Scientist: Which surface does this nanobody cover on its target, a nuclear transport factor 2 family protein from Variovorax?

Target: MGTTKPQTTNLSPAQALTPQAQGKRIHWSGGINAIEAQEGARQCFTLLHATFDAQGVLQWPRDEQQFIACGAGDYDRDLVALYTLVSFDGRVVGQRMFLGKPVPVIEIEALYRHSDCVQGDEKIPACYSGLLQPRKP

Starting nanobody: QLQLVESGGGLVQAGGSLRLSCTASGSAFIMGWFRQGPGKEREFVASIKVFSGTTYYVDSVKGRFTISRDNAKNTLYLQMNSLKSEDTAVYYCAARTNVNGNEFDHWGKGTRVTVSS

A model of the two together, with the target as the first chain:
Amino acid sequence: MGTTKPQTTNLSPAQALTPQAQGKRIHWSGGINAIEAQEGARQCFTLLHATFDAQGVLQWPRDEQQFIACGAGDYDRDLVALYTLVSFDGRVVGQRMFLGKPVPVIEIEALYRHSDCVQGDEKIPACYSGLLQPRKP
Amino acid sequence: QLQLVESGGGLVQAGGSLRLSCTASGSAFIMGWFRQGPGKEREFVASIKVFSGTTYYVDSVKGRFTISRDNAKNTLYLQMNSLKSEDTAVYYCAARTNVNGNEFDHWGKGTRVTVSS
Repeated sequence: MGTTKPQTTNLSPAQALTPQAQGKRIHWSGGINAIEAQEGARQCFTLLHATFDAQGVLQWPRDEQQFIACGAGDYDRDLVALYTLVSFDGRVVGQRMFLGKPVPVIEIEALYRHSDCVQGDEKIPACYSGLLQPRKP
Repeated sequence: QLQLVESGGGLVQAGGSLRLSCTASGSAFIMGWFRQGPGKEREFVASIKVFSGTTYYVDSVKGRFTISRDNAKNTLYLQMNSLKSEDTAVYYCAARTNVNGNEFDHWGKGTRVTVSS
């Protein structure tokens, strides 16, 4: 995340299921709902989509949209686990079936972890907010 | 914007039980209960992470109080058993809605619980 970000499109995960969405850059957030078995140096997560308003207030859309985010490398499991709240900058690269529904797939360009604690005086993984870098394979 | 409305407070004898409710008008990702006794600072009682269901309690209420949530009704509960006089307080529902910072950012007006000996 530099001083200038690549242009992103205002697409929802459902809107990203069209051919016109291929290659488009997005900024999507969500809670990790599944972690897929890693194959080689590639890791995939399935997320329940959430949004933030201009003040940073979390919204869980009632439409229950999901997306899959995949990238090279491995993330610290103390920081990226089931139910972790994250935001991605990424690029739409396709779609997959998940539990009988098509969901878009993005290639991860950046992963940001959001704190999910309310005890700000402890140095625990749940209180960490920040950009995460995957380890090289 | 987010409204939190508590109910269920009242007068109860020591050893008794009460169940508090808090209805939320919108989304949060952590909700909780705080209390403020006479002449005391507001203190944390319990919280629940909305997405995972994970709960936390202050030590003084562990085993006696249970926090829970009904997602369909967007309602937070606090079941209080084996009540003691030191549990006398105004109980506040609280929510964390903002991902910037680690603080509860919305509060209800409170519901009074009085435990008589």

Colleague: It covers strands and loops around target residues F52 to W60, Y83, and H114 to V118. Numbering is sequential, not an antibody scheme. All structures and binding outcomes here come from a computational model, not from measurement.

Scientist: Binder R96 hydrogen-bonds to the backbone of target S115 and C117, N100 grazes target Q55 and G56, and F104 rests on target V118. What do R96I, N100S and F104W do?

Colleague: Predicted binding is much weaker, with no reliable pose. Isoleucine cannot make arginine's side-chain hydrogen bonds, a plausible cause.

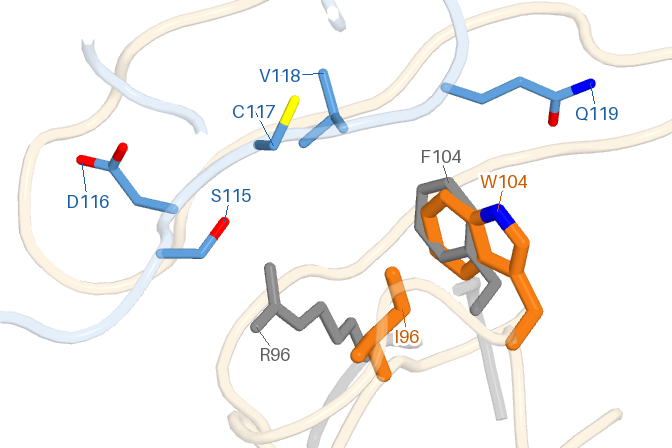
R96I and F104W near target S115, C117 and V118, with old side chains gray, new ones orange and target residues blue. In every panel, a dashed line is a polar contact in that particular model; the text goes by what most predictions agree on, which may be fewer bonds.

Scientist: And A28S, I30A and N100K? A28 grazes target W60, I30 contacts target D116 and V118, and N100 is peripheral.

Colleague: Predicted binding is essentially unchanged, so the start remains the running best. A30 only brushes target V118, and S28 and K100 touch little, suggesting some tolerance here.

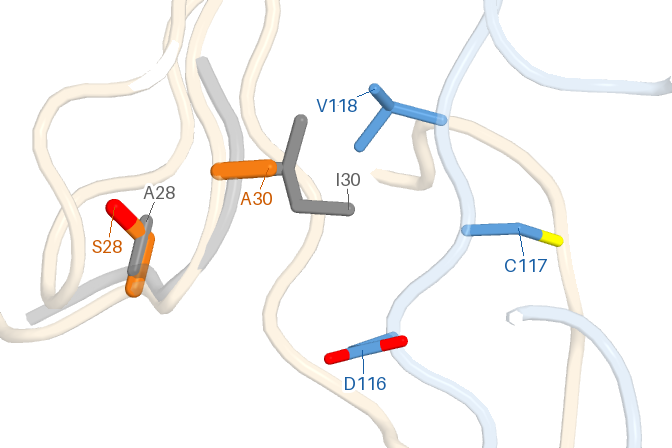
I30A and A28S with target D116, C117 and V118.

Scientist: What about T97K, N98T and V99A? The old residues hydrogen-bond to the target backbone at L58, Q55 and G56 respectively, and V99 nestles against target F52 and H114.

Colleague: They are predicted to weaken binding greatly, leaving no dependable pose. Alanine may be too small to fill valine's place.

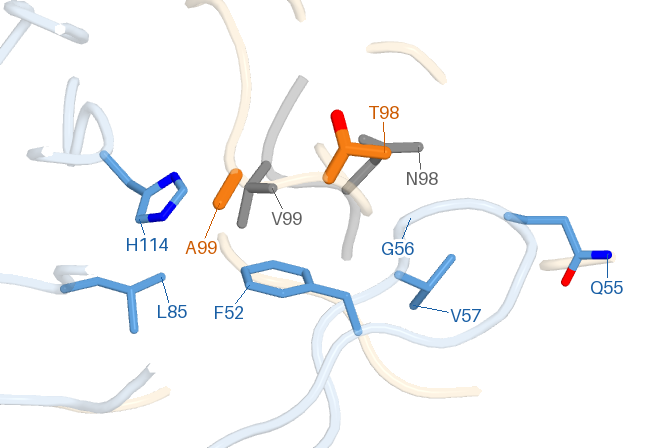
V99A and N98T near target F52, Q55, G56 and H114.

Scientist: Binder F51 lies against target G31, L48, W60 and Y83, N100 is at the edge, and F104 meets target V118. How does F51L fare with N100K and F104E?

Colleague: This variant is expected to be a far weaker binder, and its placement is uncertain. Glutamate probably suits the hydrophobic target V118 poorly.

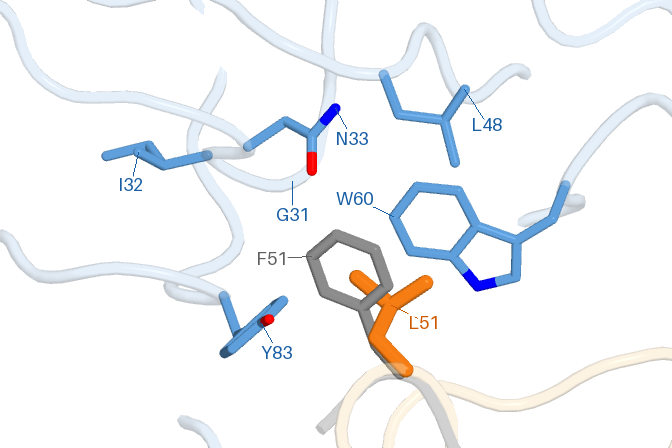
F51L among target G31, L48, W60 and Y83.

Scientist: Take T97Y, E103K and F104W. T97 pairs backbones with target L58, E103 has no steady partner, and F104 covers target V118.

Colleague: Predicted binding is improved, making this the running best. Y97 lies against target V57, W104 keeps target V118, and binder N102 gains hydrogen bonds to the backbone of target Q119 and C127. The larger side chains may bury more nonpolar surface.

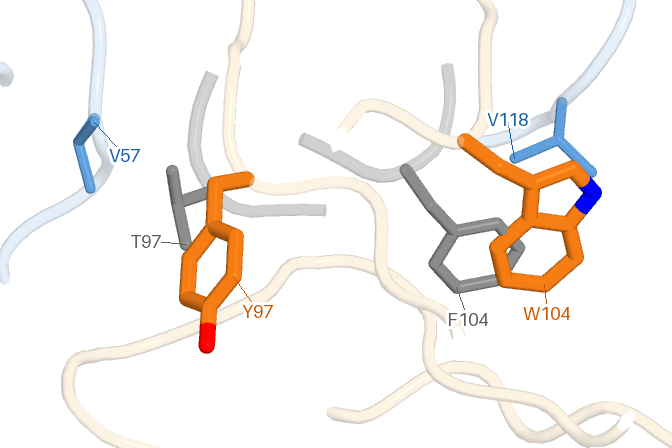
T97Y and F104W beside target V57 and V118.

Scientist: From there, what about F29H, K49D and R96K? F29 touches target L58 and L85, K49 forms a salt bridge with target D116, and R96 holds target S115 and C117.

Colleague: Predicted binding is sharply reduced, with no trustworthy pose. Aspartate would face a like charge, and lysine may not reproduce arginine's hydrogen bonds.

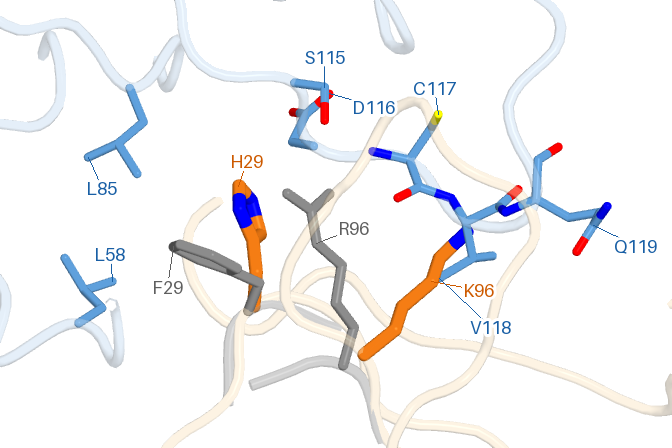
F29H and R96K, laid onto the earlier pose, near target L58, L85, S115 and C117.

Scientist: And F29I, F51L and S52I? F29 meets target L58 and L85, F51 target G31, W60 and Y83, and S52 target Y83.

Colleague: Predicted binding is much stronger, and this becomes the running best. I29 reaches target D116, L51 target W60 and I52 target Y83, while binder S27 settles against target L58. Aliphatic shapes may fit better, though no single change can be credited. F51L also appeared in a variant predicted to bind much more weakly, so its company seems to matter.

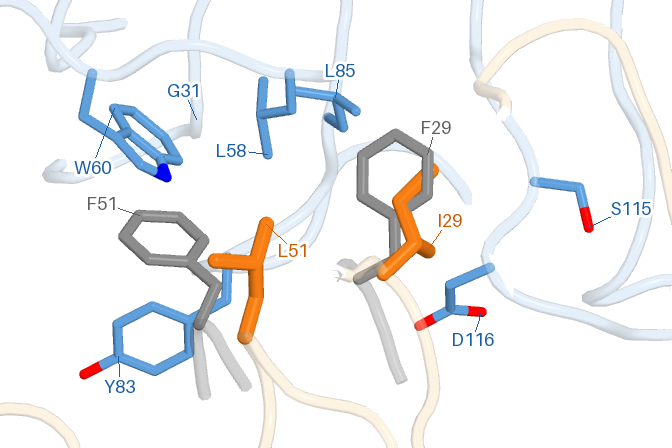
F51L and F29I with target L58, W60, Y83 and D116.

Scientist: What happens with R96N, Y97F and V99T? R96 holds target S115, C117 and V118, Y97 meets target V57, and V99 target F52, G56 and H114.

Colleague: Predicted binding is far weaker, without a reliable pose. Asparagine may lack the reach, and threonine brings polarity to a largely nonpolar site.

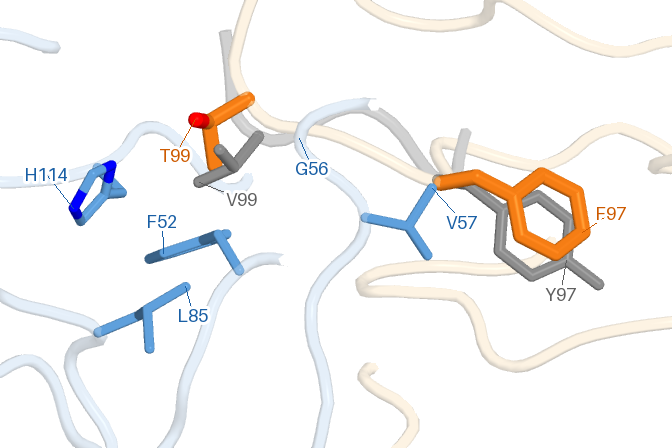
V99T and Y97F near target F52, V57 and H114.

Scientist: Binder I30 now contacts target D116 and C117, L51 meets target W60, and N98 grazes target Q55 and G56. What follows from I30M, L51I and N98D?

Colleague: Much weaker predicted binding. M30 touches target C117 and I124, I51 trades target W60 for Y83, and D98 stays marginal. Leaving target D116 and W60 may be the cost.

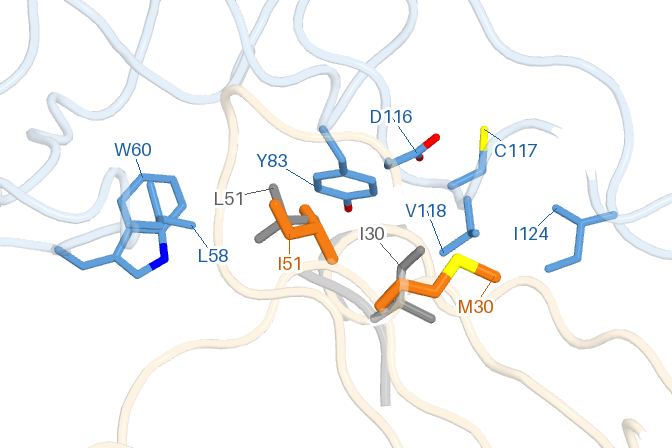
I30M and L51I near target W60, Y83, C117 and I124.

Scientist: How about I30A, I52S and W104E? I30 sits against target D116 and C117, I52 against target Y83, and W104 against target V118.

Colleague: Predicted binding is greatly reduced. A30 and S52 keep those partners, but the pose shifts, E104 has no steady contact, and binder R96 loses its bond to target S115. Since I30A was tolerated earlier, losing tryptophan is a likelier cause, though I52S may contribute.

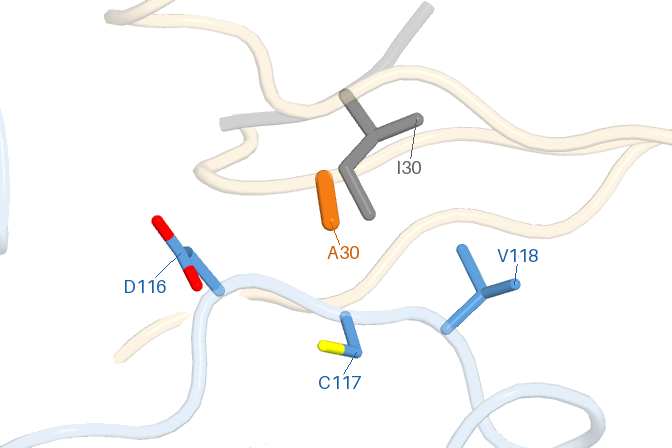
I30A beside target D116, C117 and V118.

Scientist: Consider S27A, I29V and Y97F, where the old residues touch target L58, D116 and V57 respectively.

Colleague: They are predicted to weaken binding substantially. In a shifted pose, F97 retains target V57, but A27 and V29 only skim the surface, so lost packing may be responsible.

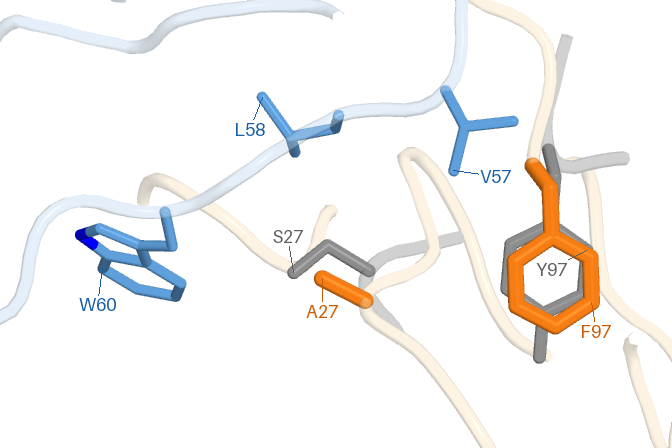
Y97F and S27A near target V57, L58 and W60.

Scientist: What about S27M, K49R and K103H? S27 touches target L58, K49 pairs with target D116, and K103 grazes target Q119.

Colleague: This is expected to be a much weaker binder. M27 moves to target W60, R49 forms salt bridges with target D116 and D121, and H103 stays peripheral. These contacts don't explain the loss.

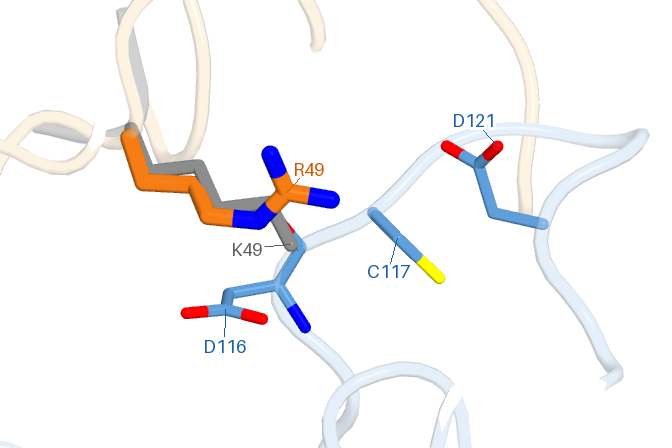
K49R with target D116, C117 and D121.

Scientist: And I29F, L51F and W104F, replacing residues that meet target D116, W60 and V118?

Colleague: Predicted binding is markedly reduced. F29 moves to target L85, while F51 and F104 keep their partners. The pose shifts, separating binder V99 from target H114 and breaking binder N102's backbone bond to target Q119, which may outweigh new contacts elsewhere.

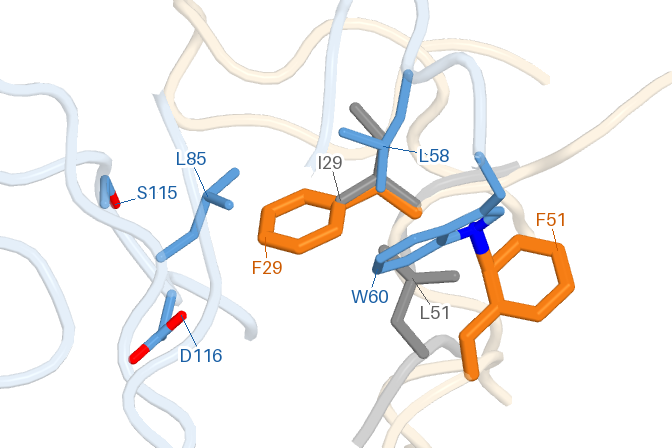
L51F and I29F near target W60, L85 and D116, with the old binder laid onto the new pose.

Scientist: What of I30A, Y97T and N100G? I30 contacts target D116 and C117, Y97 target V57, and N100 nothing steadily.

Colleague: Predicted binding is far weaker, and placement is uncertain. Threonine probably cannot cover target V57 as a ring does, and glycine may loosen the loop.

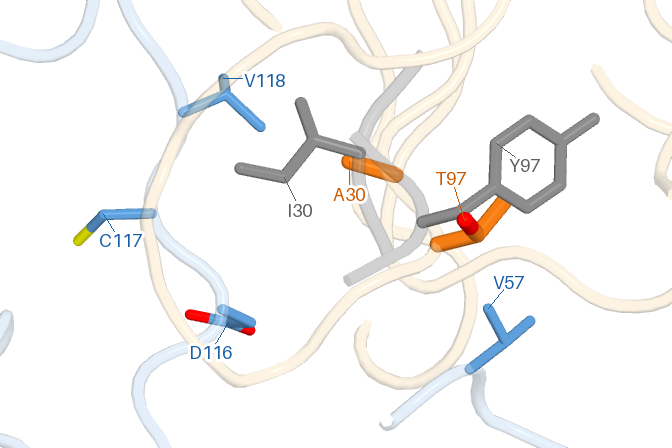
Y97T and I30A with target V57, D116 and C117.

Scientist: Take S27F, R96Y and K103Q. S27 meets target L58, R96 target S115, C117 and V118, and K103 brushes target Q119.

Colleague: They are predicted to weaken binding greatly, with no dependable pose. Losing arginine's hydrogen bonds is again a likely contributor.

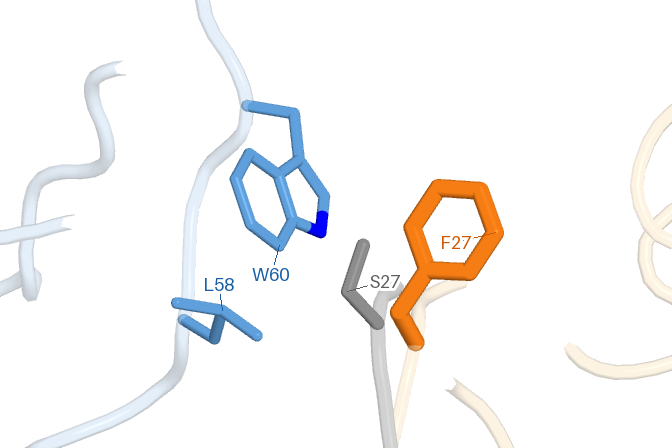
S27F, laid onto the earlier pose, near target L58 and W60.

Scientist: And K49Y, N98T and V99W? K49 pairs with target D116, N98 is marginal, and V99 fits against target F52 and H114.

Colleague: Predicted binding is much weaker, with no clear pose. Tyrosine cannot keep the salt bridge, and tryptophan may crowd valine's site.

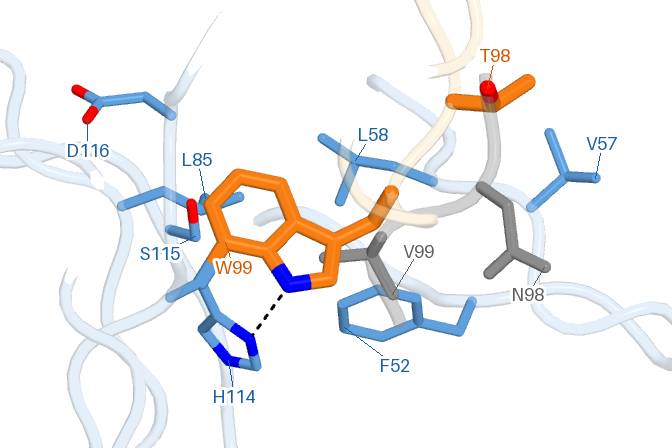
V99W and N98T near target F52, L85 and H114.

Scientist: What do I52K, R96L and W104S do? I52 meets target Y83, R96 bonds to target S115 and C117, and both R96 and W104 rest on target V118.

Colleague: The variant is expected to be a far weaker binder, and it cannot be placed reliably. It probably gives up arginine's hydrogen bonds and tryptophan's hydrophobic packing at once.

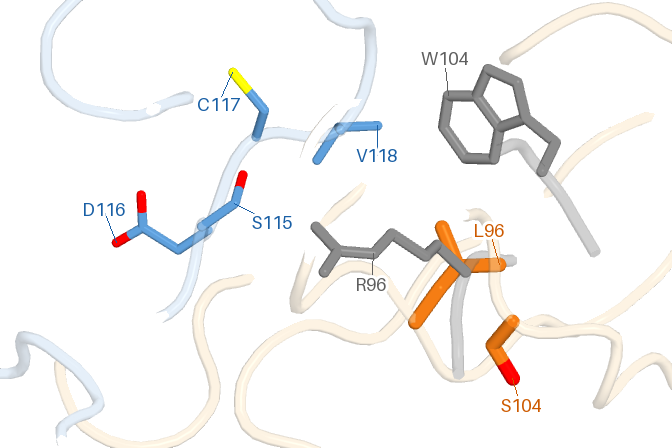
R96L and W104S near target S115, C117 and V118.

Scientist: How about V99Y, N102Y and K103A? V99 sits against target F52, G56 and H114, N102 pairs backbones with target Q119, and K103 grazes that same residue.

Colleague: Predicted binding is greatly reduced. Yet Y99 touches target F52, L58, L85 and H114, Y102 spreads along the target loop from S115 to E122, and both retain their backbone bonds. A103 has no steady partner. The contacts leave this result unexplained.

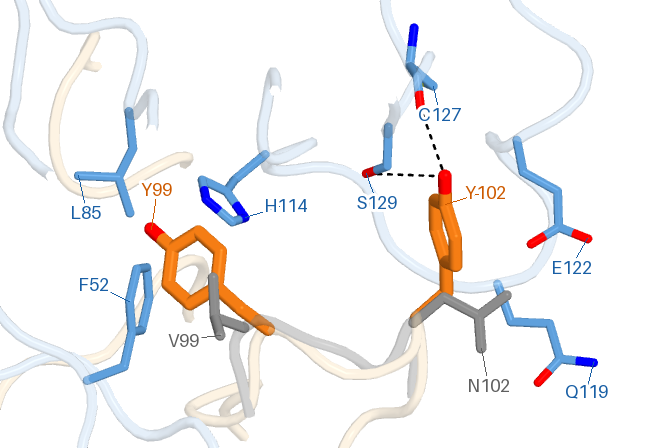
N102Y and V99Y near target F52, H114, Q119 and E122.

Scientist: Which design is best overall?

Colleague: The one carrying F29I, F51L, S52I, T97Y, E103K and F104W, with predicted binding much stronger than the start.

Final nanobody: QLQLVESGGGLVQAGGSLRLSCTASGSAIIMGWFRQGPGKEREFVASIKVLIGTTYYVDSVKGRFTISRDNAKNTLYLQMNSLKSEDTAVYYCAARYNVNGNKWDHWGKGTRVTVSS

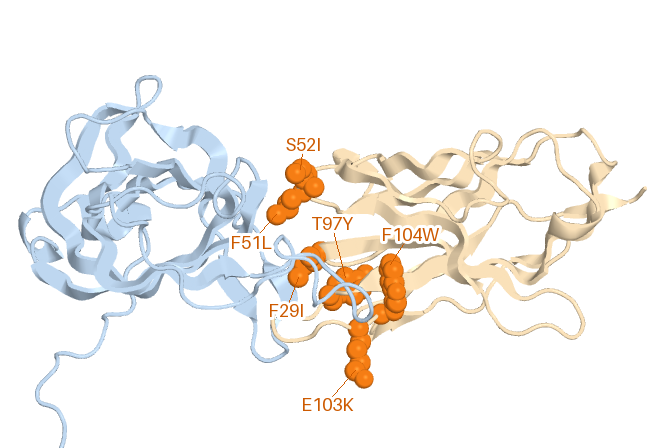
The final complex, target pale blue and binder pale orange, with changed side chains as orange spheres.

Scientist: What does this target want from a binder?

Colleague: The predictions favor binder R96 bonding to the backbone of target S115 and C117, K49 pairing with target D116, compact V99 against target F52 and H114, and N102 beside target Q119. They favor aliphatic residues at binder positions 29 and 30 against target D116, and at 51 and 52 against target W60 and Y83, with aromatic Y97 and W104 over target V57 and V118. They disfavor replacing R96, acids at binder 49 or 104, and large rings at 99, though each lesson is inferred from grouped changes.